User: The target is the acetolactate synthase small subunit from Chloroflexota.

Target sequence: MVGMLVENYPGVLSQVIRLFSRKGYNIQSVAVDTTDNPDITRITIITYGDEMAAQFILRQLHKQVAVIAAKLLDRSSCVQRGLVMVKLASDTKEKRDEIIQVVNIFRGQIVDINQECLTVSITGDLEKIEAFIKLAEHFGILEIVQSGIVALDRGKTTIFDNN

Starting nanobody, numbered sequentially: QVQLQESGGGLVQAGGSLRLSCAVSGIILSKYFHYWYRQAPGKQRELVAIITPSGSPLYADSAKGRFTISRDNTKNTVYLQMDNLKPEDTAVYYCNARRYGTQYWGQGTQVTVSS

Here is the predicted structure of the unmutated complex.
């Protein structure tokens, strides 16, 4: 998982993403938005590569003109969150009740309901989201959308700070 | 033609202060990100401070609480005020201006901090 700050100007996201494409790394997740400073964008990228690939990408990011800061975000030292919404087929009362019970166990929310389907929302770390999606496959996923993963180092440490 | 020229470097005793200036021509200061970097002999260039187009400053850990970046749009000049200087601050200091993937560098100014 790679976190970075970049200058916020037209085309900057494309420049960053091209680095991953040019190196043949497939991106699992991208989350992008401005920071509290509208001139600066925070990007969080999860790629399928191993640790050595991530280190190489990090070095390449530091060479990019638009990149202000970049680091590997360690799962043990970060908080991470994403949102998933899943539209599930629910054609029986028994299936609907089972879905509701699973959503409650995951501390999720039902955000839309009718006689034929349920739309559920789950917020959590990558593992929680992946676990829910795997269970949801059992019920029949009609449609799925995810926000991507955002992450911050725990404590007072920032993307500029290694203390 | 864009030109960046640093000045205000020199020799100073530990605990002293220096103010670096980056005189800029050929661009509108407030449309660019402005960076200060430094490079000690045998070391990689490292970020010191940034001032964004909106005028917000950002600092590397080594500079927080001791250095202040600022700009004067009427004089087309970016400043780095360096207080409580330490021998480890000894380096060539460079200013840099960036916009839309284009960047410009100054030639650098030497800062030497003696004990």
């Amino acid at each position: 998982m790679v976190g970075m700050l970049v200058e916020n100007y037209p085309g900057v996201l494309s420049q960053v993403i091209r680095l991953f494409s040019r190196k043949g790394y497939n991106i699992q997740s991208v989350a992008v938005d401005t920071t509290d400073n509208p001139d600066i964008t925070r990007i969080t990228i999860i790629t399928y590569g191993d640790e050595m690939a991530a280190q190489f990408i990090l070095r390449q990011l530091h060479k990019q003109v638009a990149v202000i800061a970049a680091k590997l975000l360690d799962r043990s030292s970060c908080v991470q969150r994403g949102l998933v919404m899943v539209k599930l087929a629910s054609d029986t009362k028994e299936k609907r009740d089972e879905i509701i019970q699973v959503v409650n166990i995951f501390r999720g929310q039902i955000v839309d309901i009718n006689q034929e389907c349920l739309t559920v929302s789950i917020t959590g770390d990558l593992e929680k989201i992946e676990a829910f999606i795997k269970l949801a496959e059992h019920f029949g996923i009609l449609e799925i959308v995810q926000s991507g993963i955002v992450a911050l180092d725990r404590g007072k440490t920032t993307i500029f700070d290694n203390n | 033609q864009v030109q960046l020229q640093e000045s205000g470097g020199g020799l100073v005793q530990a605990g002293g202060s220096l103010r670096l200036s980056c005189a800029v021509s050929g661009i509108i200061l407030s449309k660019y990100f402005h960076y200060w970097y430094r490079q000690a002999p045998g070391k990689q260039r490292e970020l010191v401070a940034i001032i964004t187009p909106s005028g917000s400053p950002l600092y590397a850990d080594s500079a927080k609480g001791r250095f202040t970046i600022s700009r004067d749009n009427t004089k087309n000049t970016v400043y780095l005020q360096m207080d409580n200087l330490k021998p480890e601050d000894t380096a060539v200091y460079y200013c840099n201006a960036r916009r839309y993937g284009t960047q410009y560098w100054g030639q650098g100014t030497q800062v030497t901090v003696s004990s």

Reply: All structures and outcomes here are computed, not measured in experiments.

User: What does p.Leu58Val + p.Tyr100Glu do?

Reply: The pair is predicted to boost binding and is carried forward. In CDR2, the shorter Val58 keeps leucine's contact with target Phe160 but no longer reaches target Ile40. In CDR3, Glu100 rests against target Tyr9 as tyrosine did. These contacts don't explain the gain, and neither replacement can be credited alone.

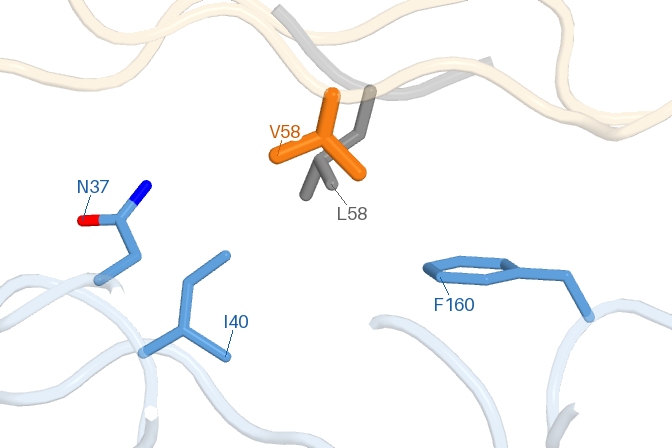
The p.Leu58Val replacement near target Ile40 and Phe160, with the old side chain gray, the new one orange and target residues blue. Throughout, dashed lines are the polar contacts of just the one model drawn; some don't hold up in repeat predictions, and the text doesn't count them.

User: And p.Glu100Arg + p.Gln103Glu?

Reply: Predicted affinity falls. Arg100 stays against target Tyr9 and adds a backbone hydrogen bond to target Glu7, while Glu103 still meets target Val65. Binder Phe33 gains contact with target Ile68, but binder Arg98 loses Glu7. Either charge change could be responsible.

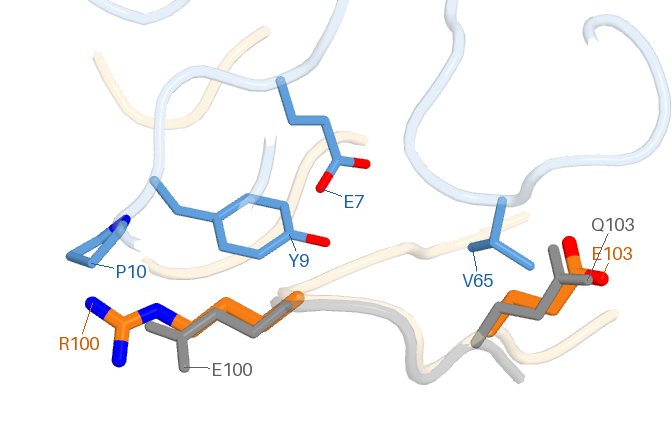
The p.Glu100Arg + p.Gln103Glu replacements near target Glu7, Tyr9 and Val65.

User: What about p.Pro53Ala in CDR2?

Reply: The modelled interaction gets weaker. Proline lies against target Asp39, which alanine hardly reaches, and binder Arg98 loses contact with target Glu7. The rigid ring may help hold the loop in shape.

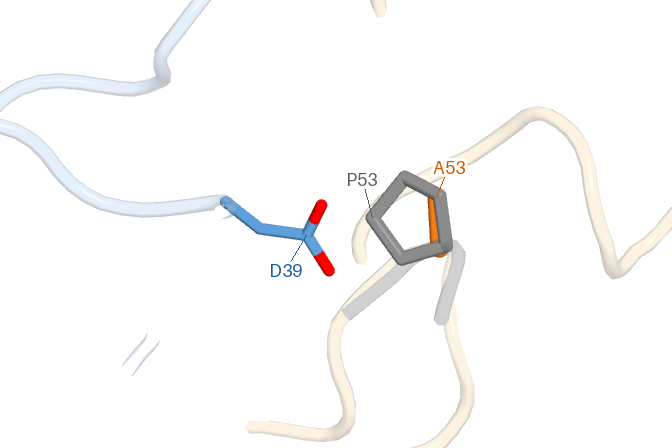
The p.Pro53Ala replacement beside target Asp39.

User: How does p.Phe33Lys in CDR1 fare?

Reply: It is predicted to diminish binding sharply. Phenylalanine lies against target Glu7 and Asp39, whereas the lysine variant cannot be placed reliably on the target. Although both neighbours are acidic, the site seems to favor a broad ring over a flexible positive chain.

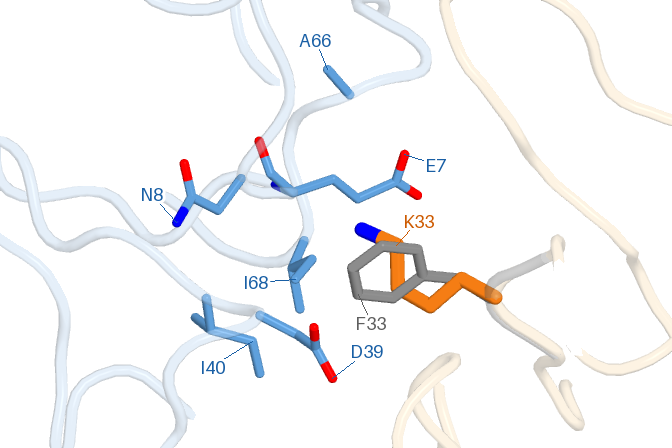
The p.Phe33Lys variant laid onto the earlier design's pose, near target Glu7 and Asp39.

User: And p.Tyr35Phe + p.Ser54Phe?

Reply: Predicted affinity falls steeply, and no dependable binding pose emerges. The pair removes the hydroxyls through which binder Tyr35 hydrogen-bonds to target Glu7 and binder Ser54 to target Asp39. It also adds bulk to CDR2, so the cause cannot be singled out.

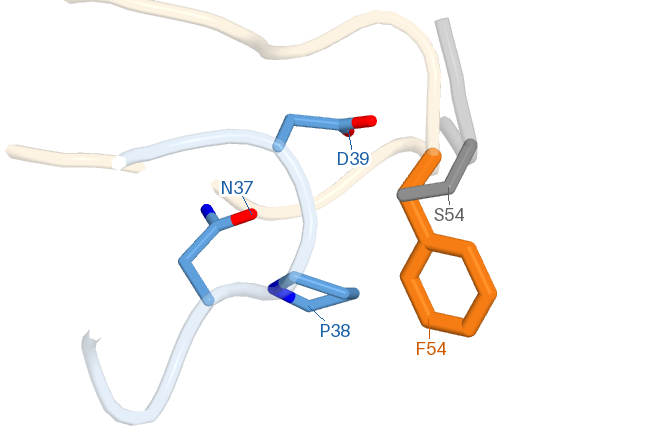
The p.Ser54Phe replacement near target Asn37, Pro38 and Asp39.

User: What happens with p.Glu100Thr?

Reply: The modelled interaction weakens. Both side chains touch target Tyr9, so the contacts leave the difference unexplained, though glutamate's length or charge may matter.

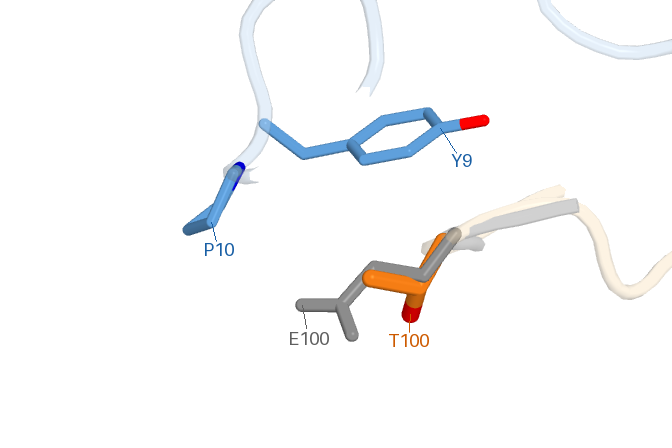
The p.Glu100Thr replacement beside target Tyr9 and Pro10.

User: What about p.Arg98Lys in CDR3?

Reply: The modelled interaction gets stronger, making this the best design so far. Lysine keeps the positive charge, the contacts with target Glu7 and Val65, and the hydrogen bond to the Val65 backbone. Binder Ile50 also comes against target Ile68, perhaps because the slimmer lysine permits a closer fit.

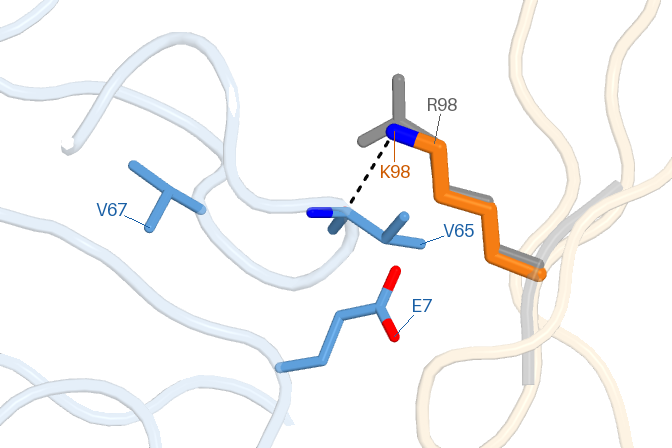
The p.Arg98Lys replacement near target Glu7, Val65 and Val67.

User: With Lys98 in place, what does p.Glu100Thr do?

Reply: Again it is predicted to diminish binding. Threonine still touches target Tyr9, so the preference for glutamate holds with either residue at binder position 98.

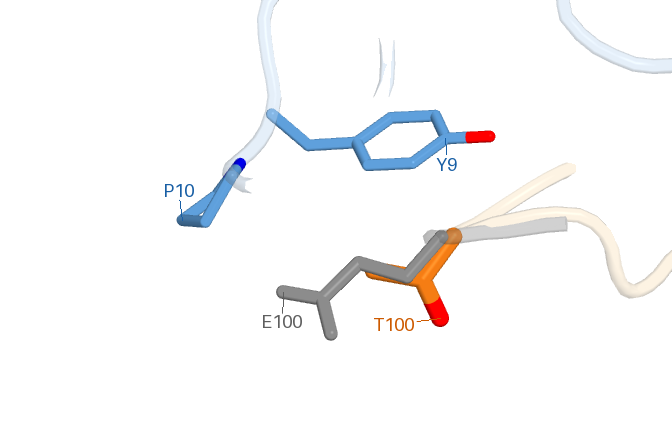
The p.Glu100Thr replacement next to target Tyr9 and Pro10.

User: And p.Tyr59Pro + p.Gly101Ser?

Reply: There is a large fall in predicted affinity. Binder position 59 only grazes target Phe160 before and after, but Ser101 lacks glycine's backbone hydrogen bond to target Tyr9. Binder Tyr35 loses target Glu7 and Ile68, while binder Phe33 and Ile50 find new hydrophobic partners. This suggests a shifted interface, which either replacement could cause.

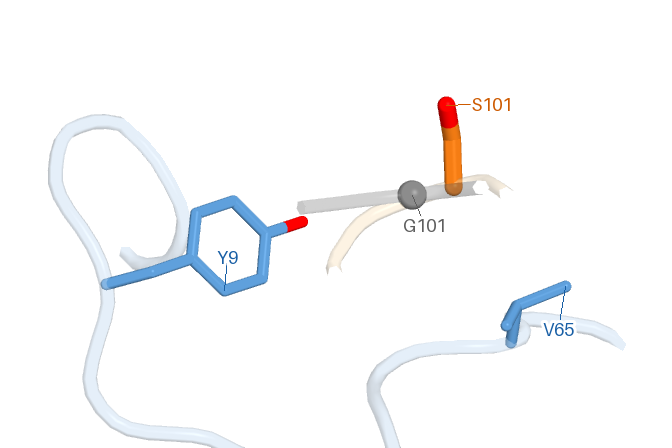
The p.Gly101Ser replacement near target Tyr9 and Val65.

User: How about p.Tyr35Leu?

Reply: The modelled interaction becomes much weaker. Tyrosine hydrogen-bonds to target Glu7 and leans on target Ile68, but leucine, shorter and without a hydroxyl, holds neither. Binder Lys98 also loses Glu7, and new contacts from binder Phe33 and Thr52 evidently don't compensate.

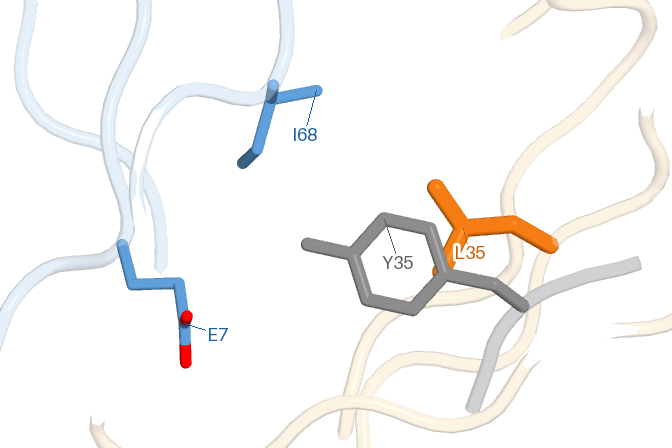
The p.Tyr35Leu replacement near target Glu7 and Ile68.

User: What does p.Phe33Tyr + p.Gly101Ser do?

Reply: This variant is predicted to diminish binding greatly. Tyr33 keeps the ring's contacts and adds hydrogen bonds to the backbone of target Asn8 and Asp39. However, the backbone bond from binder position 101 to target Tyr9 disappears, as does binder Lys98's contact with target Glu7. Ser101 is suspect, having appeared in both pairs that lose this bond, but it is not tested alone.

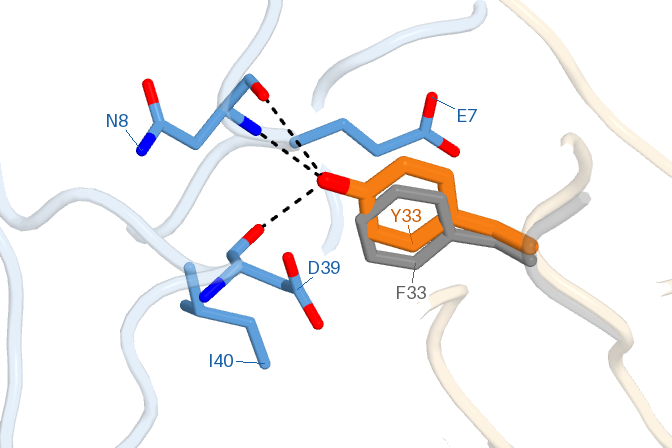
The p.Phe33Tyr replacement near target Glu7, Asn8 and Asp39.

User: And p.Pro53Lys?

Reply: Predicted affinity falls. Lysine touches target Asp39 without forming a salt bridge, and binder Lys98 loses target Glu7. Alanine caused the same distant loss, which supports a shaping role for proline.

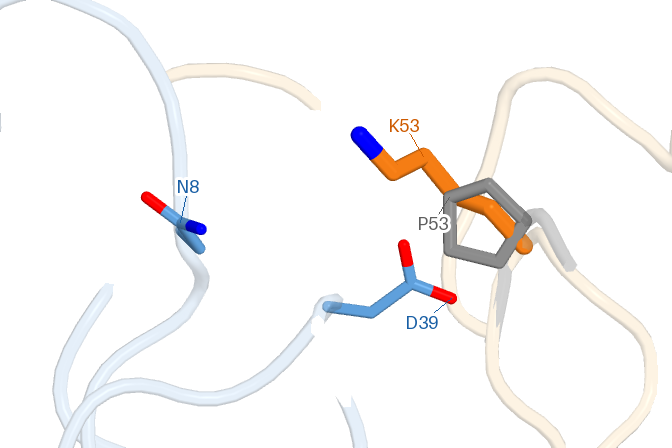
The p.Pro53Lys replacement near target Asn8 and Asp39.

User: What about p.Ser54Asp?

Reply: Predicted binding is essentially unchanged, so serine stays. Aspartate keeps the backbone hydrogen bond to target Asp39 but trades the side-chain bond for a close approach of like charges. Serine's hydroxyl therefore appears dispensable.

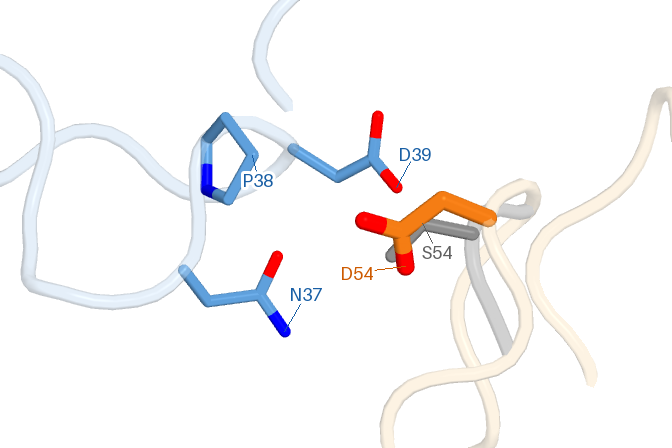
The p.Ser54Asp replacement near target Asn37 and Asp39.

User: How does p.Ser56Gly in CDR2 fare?

Reply: Predicted affinity rises, and the replacement is kept. Both residues only brush target Asn37, but binder Thr52 now rests against Asn37 and hydrogen-bonds to it. Glycine may let the loop settle into a better shape.

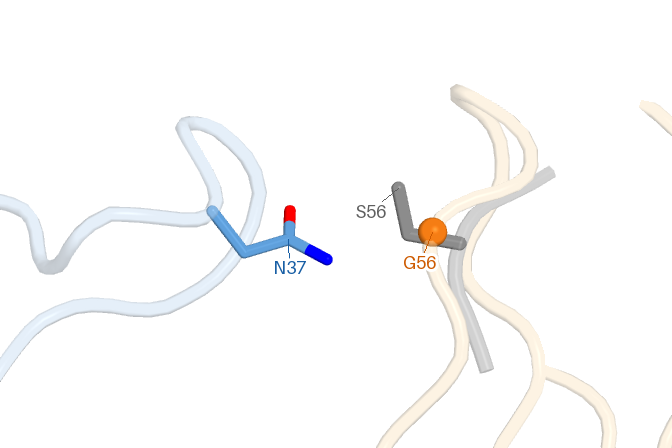
The p.Ser56Gly replacement beside target Asn37.

User: And p.Gln103Thr in CDR3?

Reply: It is predicted to diminish binding. Glutamine lies against target Val65, while threonine scarcely touches it, probably because it is too short.

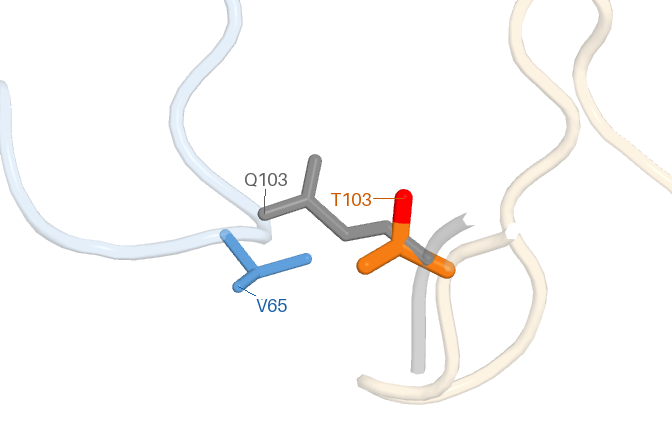
The p.Gln103Thr replacement beside target Val65.

User: What happens with p.Tyr35Gln?

Reply: The modelled interaction gets far weaker. Glutamine can form hydrogen bonds, yet it keeps no stable contact with the target, and binder Ile50 loses target Ile68. Target Glu7 gains a salt bridge with binder Lys98 and a backbone bond with binder Glu100, but these apparently cannot replace tyrosine's ring and hydroxyl.

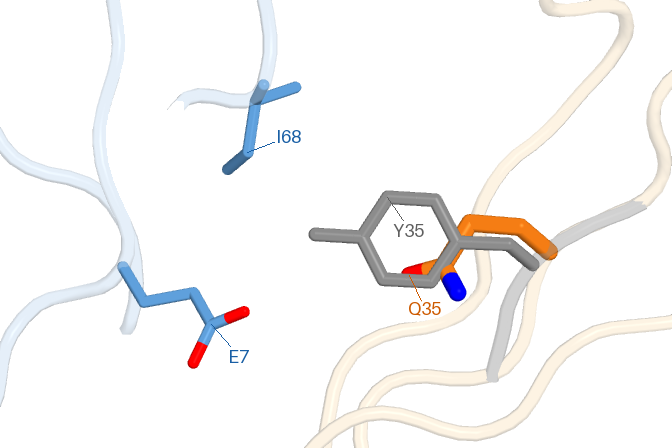
The p.Tyr35Gln replacement near target Glu7 and Ile68.

User: What about p.Gly56Pro?

Reply: Predicted affinity holds about level, so glycine stays. Proline meets target Asn37 directly and makes a backbone hydrogen bond to it, and binder Gly55 gains one to target Asp39. Binder Thr52 no longer lies against Asn37, so the changes may cancel.

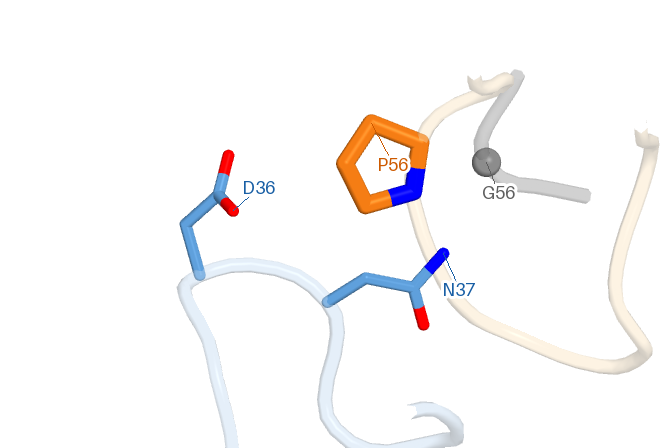
The p.Gly56Pro replacement near target Asp36 and Asn37.

User: Which design is best overall?

Reply: It carries p.Ser56Gly + p.Leu58Val + p.Arg98Lys + p.Tyr100Glu. It is predicted to bind far more strongly than the starting nanobody, with moderate confidence in the modelled interface.

Its sequence is: QVQLQESGGGLVQAGGSLRLSCAVSGIILSKYFHYWYRQAPGKQRELVAIITPSGGPVYADSAKGRFTISRDNTKNTVYLQMDNLKPEDTAVYYCNAKREGTQYWGQGTQVTVSS

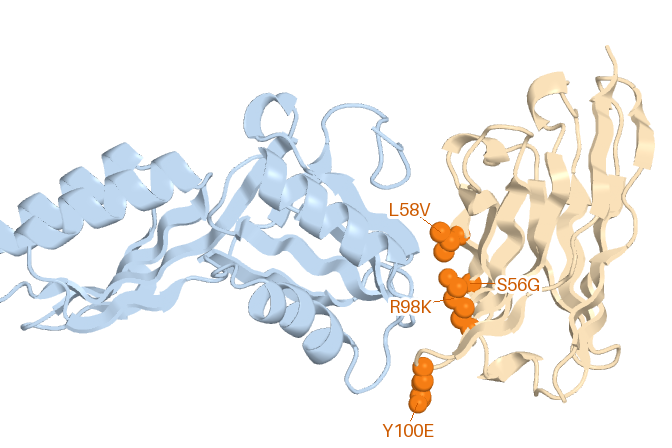
The final complex, with the target pale blue, the binder pale orange and side chains that differ from the start as orange spheres.

User: What does this target want from a binder?

Reply: The predictions most strongly favor two aromatic residues in CDR1: Phe33 against target Glu7 and Asp39, and Tyr35 bonding to Glu7 while covering target Ile68. Lysine at 33 and leucine or glutamine at 35 are the clearest choices to avoid.

In CDR2, they favor Pro53 against target Asp39, a backbone bond to it from serine or aspartate at 54, and glycine or proline at 56 near target Asn37. Binder Thr52 bonds to both of these target residues, while hydrophobic Leu47, Val58 and Ile50 cover target Phe160 and Ile68.

In CDR3, they favor Lys98 across target Glu7 and Val65, Glu100 on target Tyr9, and Gln103 reaching Val65, with threonine disfavored at 100 and 103. Gly101 is safest retained for its backbone bond to Tyr9. Adding positive charge beside the target's acidic residues brings no predicted gain in these variants, and new hydrogen bonds do not rescue those that lose the Tyr35 or Gly101 contacts.